# A helical minibinder on the strands of a cupin domain

The starting design is an 80-residue minibinder that lays its second and third helices across the strands of a cupin type-1 domain-containing protein from unclassified Nitrososphaerota.

Target sequence: MAGRGASQRARPEYFTGRVRLVEAARAGRGEATRVFDVRFYAGARTKLHSHTGPQVLVATAGSGSLVTYRRAGSRIVRVSRTRLSPGTAAYIPAGQLHTHGSTSAARMFSHIAVNLPARAGRESEAAWYDSDLSTYATRI

Starting binder sequence: MAEELERAIKQLEKVRKQAKKEGLDDKDLEQIVEVVKKYVEDAIERAKDEDDDDEVRRRIRIAILVIKALLKLFKRFLKR

Here is the predicted structure of the unmutated complex.
């Protein structure tokens, strides 16, 4: 019963801690534009990932950050870090490696995510990686 | 609250129209506005069944915040 607004427990293999995620609405051709309410608890963050379509994050409560990365040979290196406070928006291009979430163990962080369609109007899909950032900087 | 959301959406659509007039791809903004409207409409529809006016107010407030944040982001893009 996707899209009913019910709270869902985020899949633990994709996050470093407790995250609540709710798909709140869909729109557009093929219902491929999706909006999520997301809350990160106790310093939780996403693991390293990218999406096949663009994504917009808009912080709604608490304190968070967006970190972007690029491949450098066999390594993943950090490119930027952006603080996300309520009212801050970030645009993440398709294919952009990133992590985001809460900035500290004492803080929660909430945001809206809008997943925009991928190429040919297909629904955006995520590709996930191991999220140990020190490991990412040396392994991929 | 609903009036503030409507004004914010109108402002974003004016910026979108200017971007299209200048040849910039504005499909992302159009899609975001569409889904933000659905986000609010979904809460209103559920409130008819569950009497949850607080959730409607929350989503309207969030929608306004999202639209205003996008205005700031898009205006910075246009300045380049």
């Amino acid at each position: 019963m996707a899209g009913r607004g019910a709270s869902q427990r985020a899949r633990p293999e994709y996050f470093t801690g407790r995250v609540r995620l709710v798909e709140a609405a869909r729109a557009g051709r093929g219902e491929a534009t999706r909006v999520f309410d997301v809350r990160f608890y106790a310093g939780a963050r996403t693991k390293l990932h990218s999406h096949t379509g663009p994504q917009v994050l808009v912080a709604t409560a608490g304190s968070g950050s967006l970190v972007t990365y690029r491949r450098a040979g066999s390594r993943i290196v950090r490119v930027s870090r952006t603080r996300l406070s309520p009212g801050t928006a970030a645009y993440i291009p398709a294919g952009q490696l990133h992590t985001h979430g809460s900035t500290s163990a004492a803080r929660m962080f909430s945001h809206i995510a809008v997943n925009l369609p991928a190429r040919a109007g297909r629904e955006s899909e995520a590709a996930w990686y191991d999220s140990d950032l020190s490991t990412y900087a040396t392994r991929i | 609250m609903a009036e503030e959301l409507e004004r914010a959406i109108k402002q974003l659509e004016k910026v979108r129209k200017q971007a299209k007039k200048e040849g910039l791809d504005d499909k992302d903004l159009e899609q975001i506005v569409e889904v933000v409207k659905k986000y609010v409409e979904d809460a209103i529809e559920r409130a008819k069944d569950e009497d949850d006016d607080d959730e409607v107010r929350r989503r309207i407030r969030i929608a306004i915040l999202v639209i205003k944040a996008l205005l700031k982001l898009f205006k910075r893009f246009l300045k380049r």

On binder helix 2, Val35 rests among target Arg26, Ala27, Thr33, Val35 and their neighbours, while Tyr39 hydrogen-bonds to target Asp37. On helix 3, Ile62, Leu65, Val66 and Ala69 cover a patch formed by target Val58, Thr60, Gly87 and Ile112. All structures and effects on binding described here are computed, not measured. Each variant is made from the best design so far, called the parent, and every swap is in the binder.

## 1. Lys27Glu and Gln31Asp

On helix 2, Lys27 has no lasting target contact, and Gln31 leans on target Pro117. In this variant, the predicted interaction with the target is strengthened. Both new carboxylates form salt bridges with target Arg29, and Asp31 also hydrogen-bonds to that residue's backbone and to target Thr33. Binder Asp28 joins them at the arginine, giving up its bond to target Tyr91. An acidic cluster around a positive loop residue probably explains the gain, though neither swap can be credited alone. Both are carried forward.

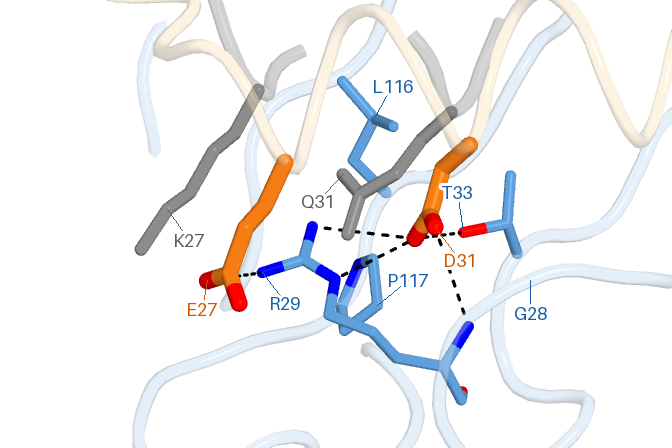
Lys27Glu and Gln31Asp, with old side chains in gray, new ones in orange, and target Gly28, Arg29, Thr33, Leu116 and Pro117 in blue. In every panel, a dashed line is a polar contact in that particular model; the text goes by what most predictions agree on, which may be fewer bonds.

## 2. Tyr39Glu

Binder Tyr39 lies against target Ala24 and Val35 and hydrogen-bonds to target Asp37. For the Tyr39Glu variant, the interface is predicted to bind far worse. No reliable pose emerges, so new contacts cannot be assigned. The swap plausibly uncovers a nonpolar patch while bringing a negative charge toward the aspartate.

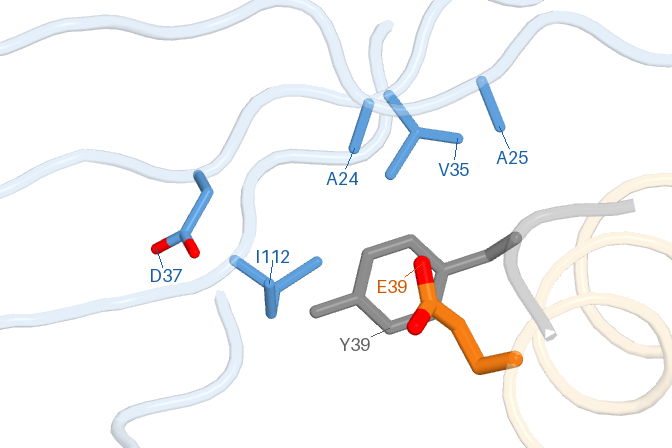
Tyr39Glu with target Ala24, Val35, Asp37 and Ile112.

## 3. Glu34Ala

Glu34, on helix 2, hydrogen-bonds to the backbone of target Gly28. The Glu34Ala variant is expected to associate about as readily as the parent. Alanine only grazes target Ala27 and Gly28, which suggests that the lost bond contributes little. The parent keeps its glutamate.

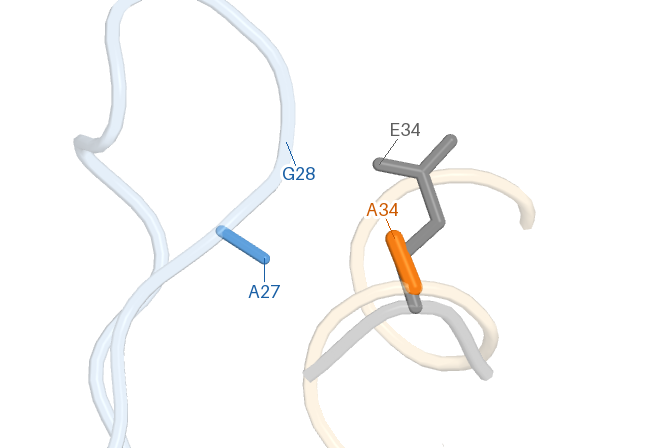
Glu34Ala beside target Ala27 and Gly28.

## 4. Ile64Gly

Ile64, on helix 3, makes no consistent contact with the target. With Ile64Gly in place, modelled binding is weaker than for the parent. Glycine makes none either, yet neighbouring Leu65 leaves target Gly87, and the binder's loop loses contacts with target Tyr91. Glycine is a poor helix former and may loosen the fold that positions these residues.

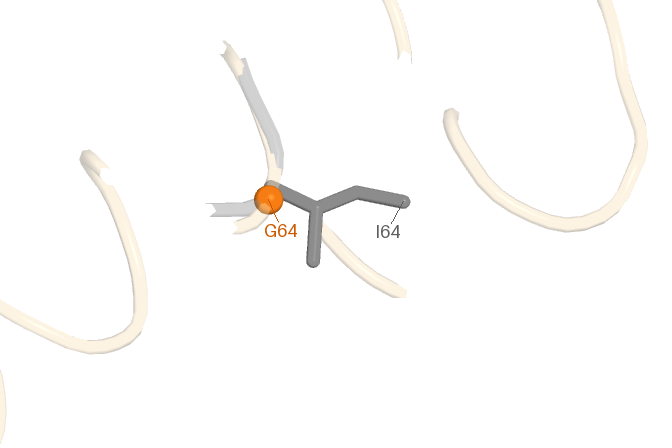
Ile64Gly, with no target residue near enough to be drawn.

## 5. Ala69Met

Ala69, on helix 3, sits against target Ala89. Predicted binding deteriorates after Ala69Met. Methionine reaches further, touching target Val56, Ala89, Ala90 and Tyr91, but binder Leu65 loses target Thr60, and binder Tyr39 no longer packs against target Asp37. The added bulk may wedge closely fitting surfaces apart.

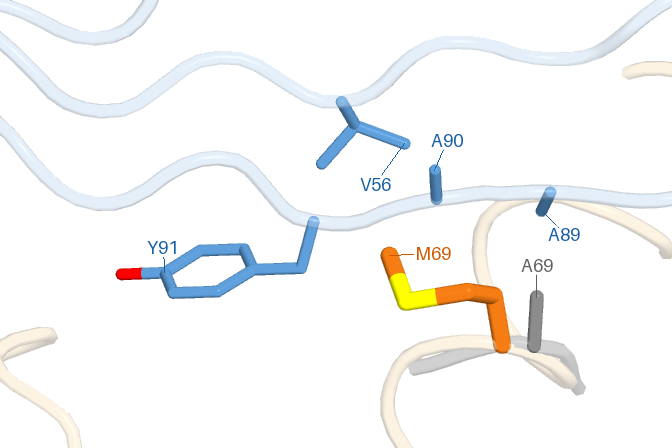
Ala69Met near target Val56, Ala89, Ala90 and Tyr91, with the old binder laid onto the new pose.

## 6. Asp42Lys and Ala69Ile

Asp42, on helix 2, forms a salt bridge with target Arg4, while binder Ala69 touches target Ala89. In the double variant, the computed interaction is weakened. Lys42 lies against target Ala25 instead of the arginine. Ile69 finds no new partner, and binder Leu65 again loses target Thr60. Crowding at position 69 is a reasonable suspicion, but this variant alone cannot separate the swaps.

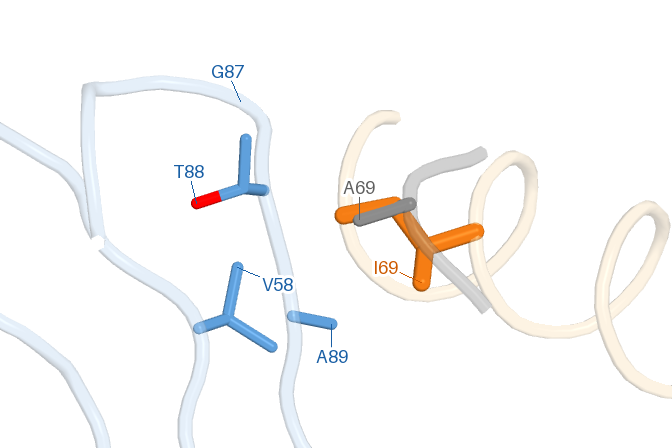
Ala69Ile with target Val58, Gly87, Thr88 and Ala89.

## 7. Asp31Leu and Arg46Tyr

Binder Asp31 engages target Gly28, Arg29 and Thr33, whereas Arg46, further along helix 2, only brushes target Arg4 and Gly5. For this variant, the interface is predicted to bind far worse. Leu31 turns to target Leu116 and Pro117, and Tyr46 meets target Met1 and Arg4. Binder Glu27 and Asp28 also lose their salt bridges to target Arg29. Breakup of the acidic cluster is the likely cause, although Tyr46 may contribute.

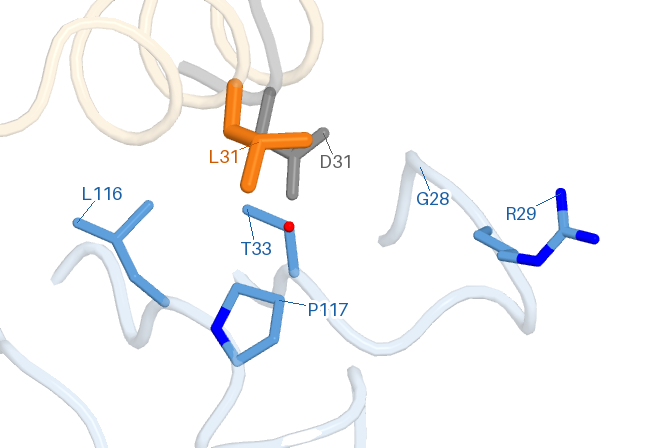
Asp31Leu among target Gly28, Arg29, Thr33, Leu116 and Pro117.

## 8. Leu65Ile

Leu65, on helix 3, spans target Val58, Thr60 and Gly87. The Leu65Ile variant is expected to associate less readily than the parent. Isoleucine keeps the valine and glycine but misses the threonine. Since the two side chains are isomers, shape probably matters here: isoleucine branches closer to the backbone and may cover this patch less well.

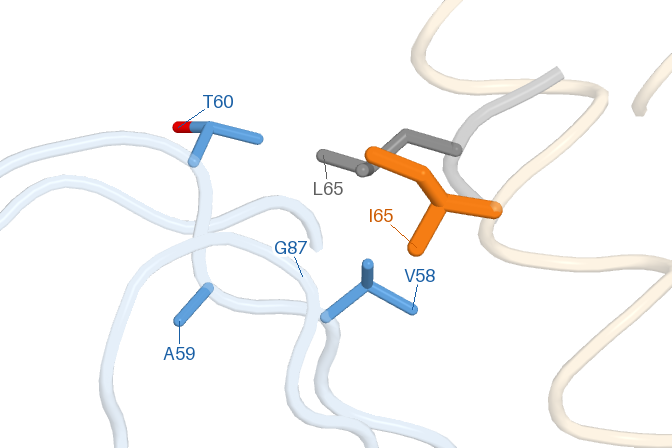
Leu65Ile over target Val58, Ala59, Thr60 and Gly87.

## 9. Leu24Arg and Val35Met

Leu24, in the loop before helix 2, touches target Tyr91. Binder Val35 nestles among target Ala25, Arg26, Ala27, Thr33 and Val35. With both swaps in place, predicted binding is much weaker than for the parent. Arg24 finds no stable partner, and Met35 touches only target Val35 and Val114. Either the lost aromatic contact or a poor fit of the longer methionine could be responsible.

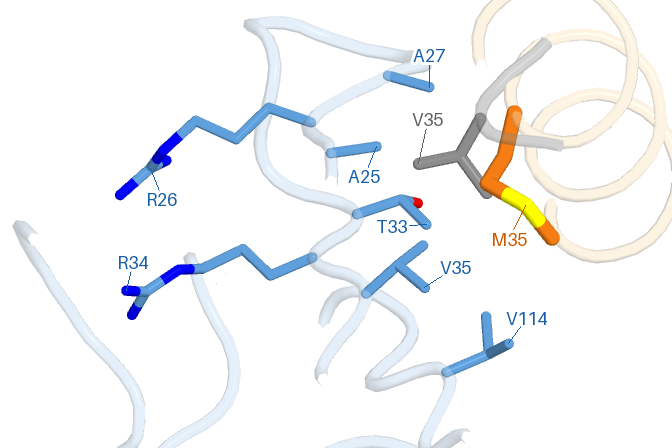
Val35Met with target Ala25, Arg26, Ala27, Thr33, Val35 and Val114.

## 10. Asp42Lys

Binder Asp42, the salt-bridge partner of target Arg4, now changes alone. Modelled binding improves after Asp42Lys. The lysine hydrogen-bonds to the backbone of target Ala24, and the binder's loop gains contacts, Lys21 with target Tyr91 and Leu24 with target Pro54. A bond to a strand may be worth more than a salt bridge near the target's presumably mobile chain end. The result also points to Ala69Ile as the liability in variant 6. Lys42 is carried forward.

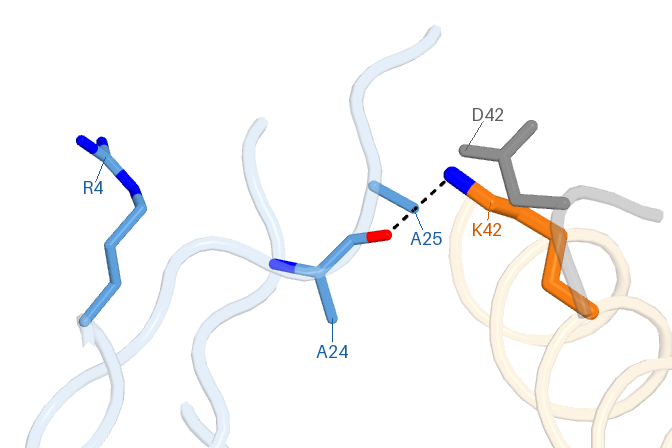
Asp42Lys near target Arg4, Ala24 and Ala25.

## 11. Leu73Phe

Leu73, on helix 3, rests on target Val56 and Ala89. In the Leu73Phe variant, the predicted interaction is weakened. The ring keeps the alanine but trades the valine for target Tyr91, from which binder Lys21 and Leu24 withdraw. Phenylalanine may be competing with the binder's own loop for that tyrosine.

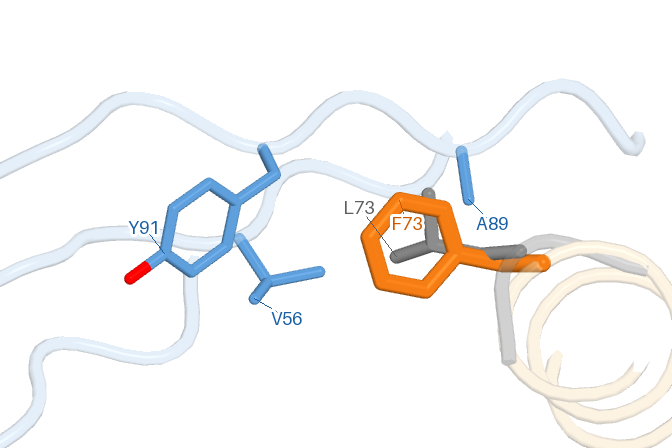
Leu73Phe with target Val56, Ala89 and Tyr91.

## 12. Leu73Met

The same leucine over target Val56 and Ala89 now becomes an unbranched side chain. For the Leu73Met variant, the interface is computed to bind worse. Methionine keeps both partners, so its own contacts do not explain the result. As with phenylalanine, binder Lys21 loses target Tyr91 and binder Leu24 loses target Pro54, hinting that leucine helps seat the loop.

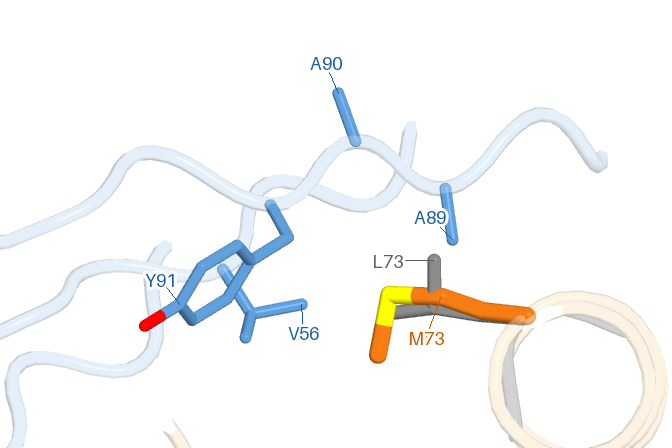
Leu73Met beside target Val56, Ala89, Ala90 and Tyr91.

## 13. Glu22Phe and Lys42Arg

Glu22, in the binder's loop, hydrogen-bonds through its backbone to target Tyr91, and binder Lys42 bonds to the backbone of target Ala24. This variant is expected to associate less readily than the parent. Arg42 preserves the lysine's bond, but Phe22 has no lasting contact, and the loop loosens at target Tyr91 and Pro54. That casts suspicion on Glu22Phe without isolating it.

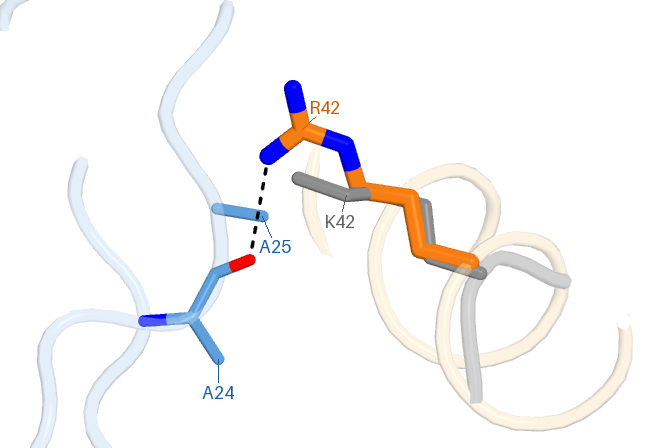
Lys42Arg next to target Ala24 and Ala25.

## 14. Tyr39Lys

In this parent, Tyr39 covers target Ala24, Val35 and Ile112 and hydrogen-bonds to target Asp37. With Tyr39Lys in place, predicted binding is far weaker. Lysine forms a salt bridge with the aspartate and still touches the isoleucine, but leaves the alanine and valine. Binder Val35 also slips from target Ala25 and Arg26. Both charges fare badly at position 39, so the ring's broad packing surface probably matters.

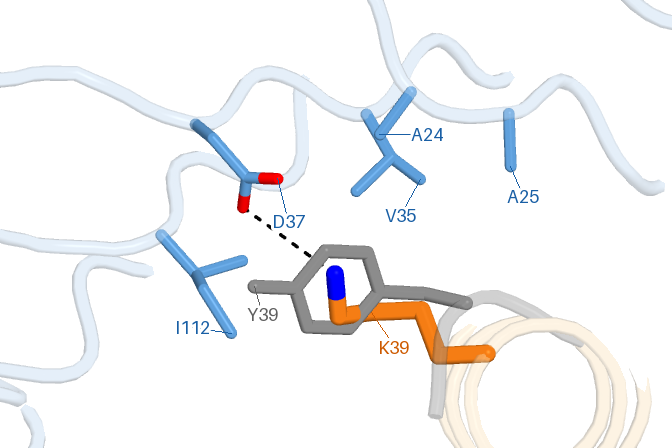
Tyr39Lys with target Ala24, Val35, Asp37 and Ile112.

## 15. Leu65Arg and Val66Ala

On helix 3, Leu65 now lies on target Pro86 and Gly87, and Val66 on target Val58. Computed binding deteriorates sharply after these swaps. Arg65 merely skims the leucine's partners, while Ala66 still reaches the valine. A charge over a largely nonpolar patch and a smaller hydrophobic side chain beside it could both be costly, and their shares are unknown.

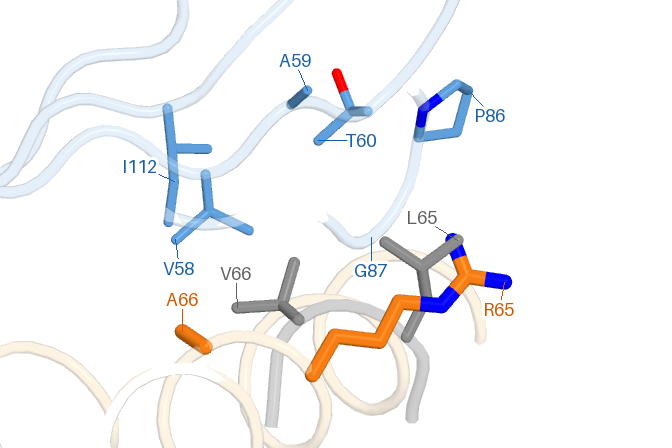
Leu65Arg and Val66Ala over target Val58, Thr60, Pro86, Gly87 and Ile112.

## 16. Ile62Lys

Ile62, on helix 3, touches target Thr60. In the Ile62Lys variant, the predicted interaction is strengthened. Lysine keeps that contact and adds a salt bridge to target Asp37, while binder Lys38 gains one to target Glu31. Lysine probably suits this spot because its hydrocarbon stem can stand in for isoleucine while its amine reaches the acid. The swap is carried forward.

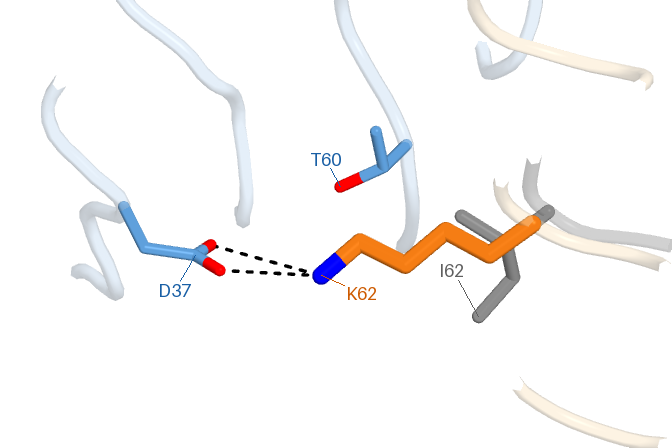
Ile62Lys with target Asp37 and Thr60.

## 17. Leu70Tyr

Leu70, on helix 3, rests against target Val58. For the Leu70Tyr variant, the interface is modelled to bind far worse. Tyrosine shifts to target Val56, and the binder's loop loses contacts with target Tyr91 and Pro54. The large ring with its polar tip may fit poorly among the valines and displace the loop.

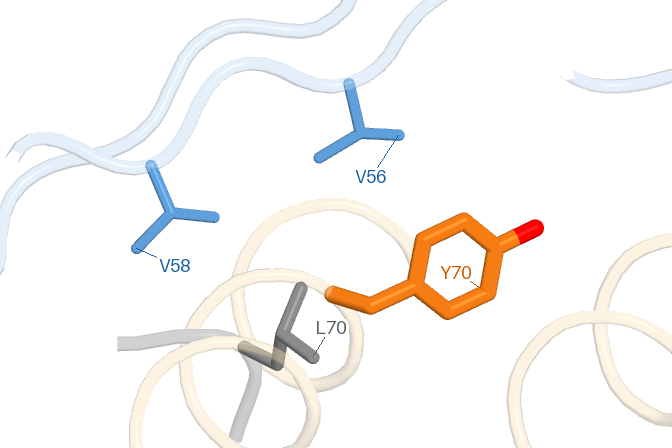
Leu70Tyr beside target Val56 and Val58.

## 18. Lys38Val

Lys38, on helix 2, hydrogen-bonds to the backbone of target Arg26 and pairs with target Glu31. The Lys38Val variant is expected to associate less readily than the parent. Valine touches target Ala25 but can make neither polar interaction, and binder Tyr39 loses its hydrogen bond to target Asp37. The new nonpolar contact apparently cannot repay these losses.

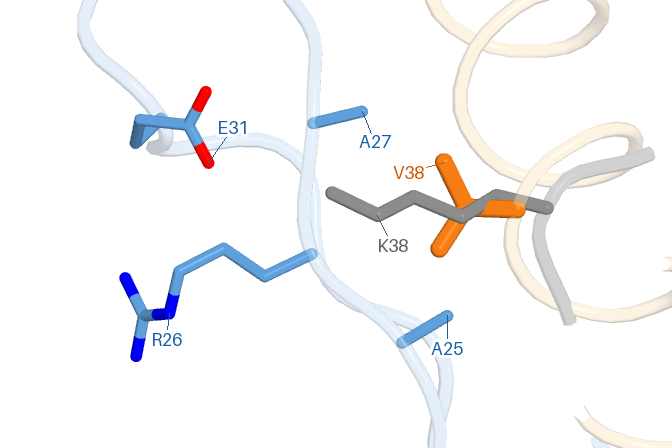
Lys38Val near target Ala25, Arg26, Ala27 and Glu31.

## The resulting design

The best design is variant 16, which carries Lys27Glu, Gln31Asp, Asp42Lys and Ile62Lys. It is predicted to bind far better than the starting design, and its interface is modelled with confidence.

Final binder sequence: MAEELERAIKQLEKVRKQAKKEGLDDEDLEDIVEVVKKYVEKAIERAKDEDDDDEVRRRIRKAILVIKALLKLFKRFLKR

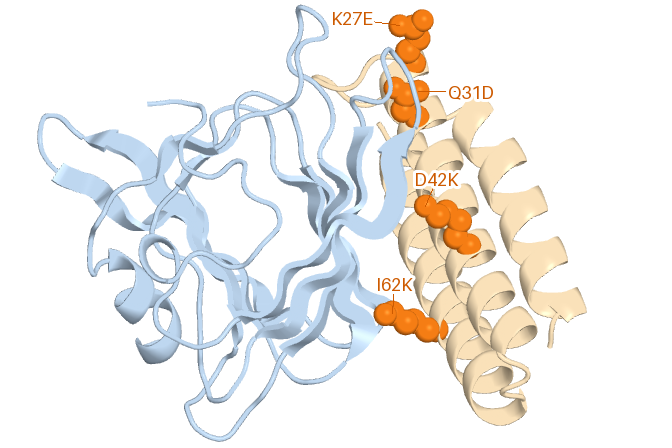
The whole final complex, with the target in pale blue, the binder in pale orange and the side chains that differ from the start as orange spheres.

## What this target wants from a binder

The predictions favor a closely fitted nonpolar centre bordered by complementary charges. Acidic side chains at binder positions 27, 28 and 31 gather around target Arg29, while lysines at 38 and 62 meet target Glu31 and Asp37, respectively. Lysine is also favored over aspartate at 42, although its bond to the target backbone is not seen in the final interface. Position 34 tolerates alanine.

At the centre, the predictions favor tyrosine at binder position 39, where it both packs and hydrogen-bonds, and probably a compact valine at 35. Helix 3 does best with leucines at 65, 70 and 73 and a small alanine at 69. The predictions argue against a charge at 39, added bulk at 69, aromatic rings at 70 or 73, and glycine at 64. They also counsel caution with swaps that scatter the acidic cluster or draw the binder's loop away from target Tyr91 and Pro54.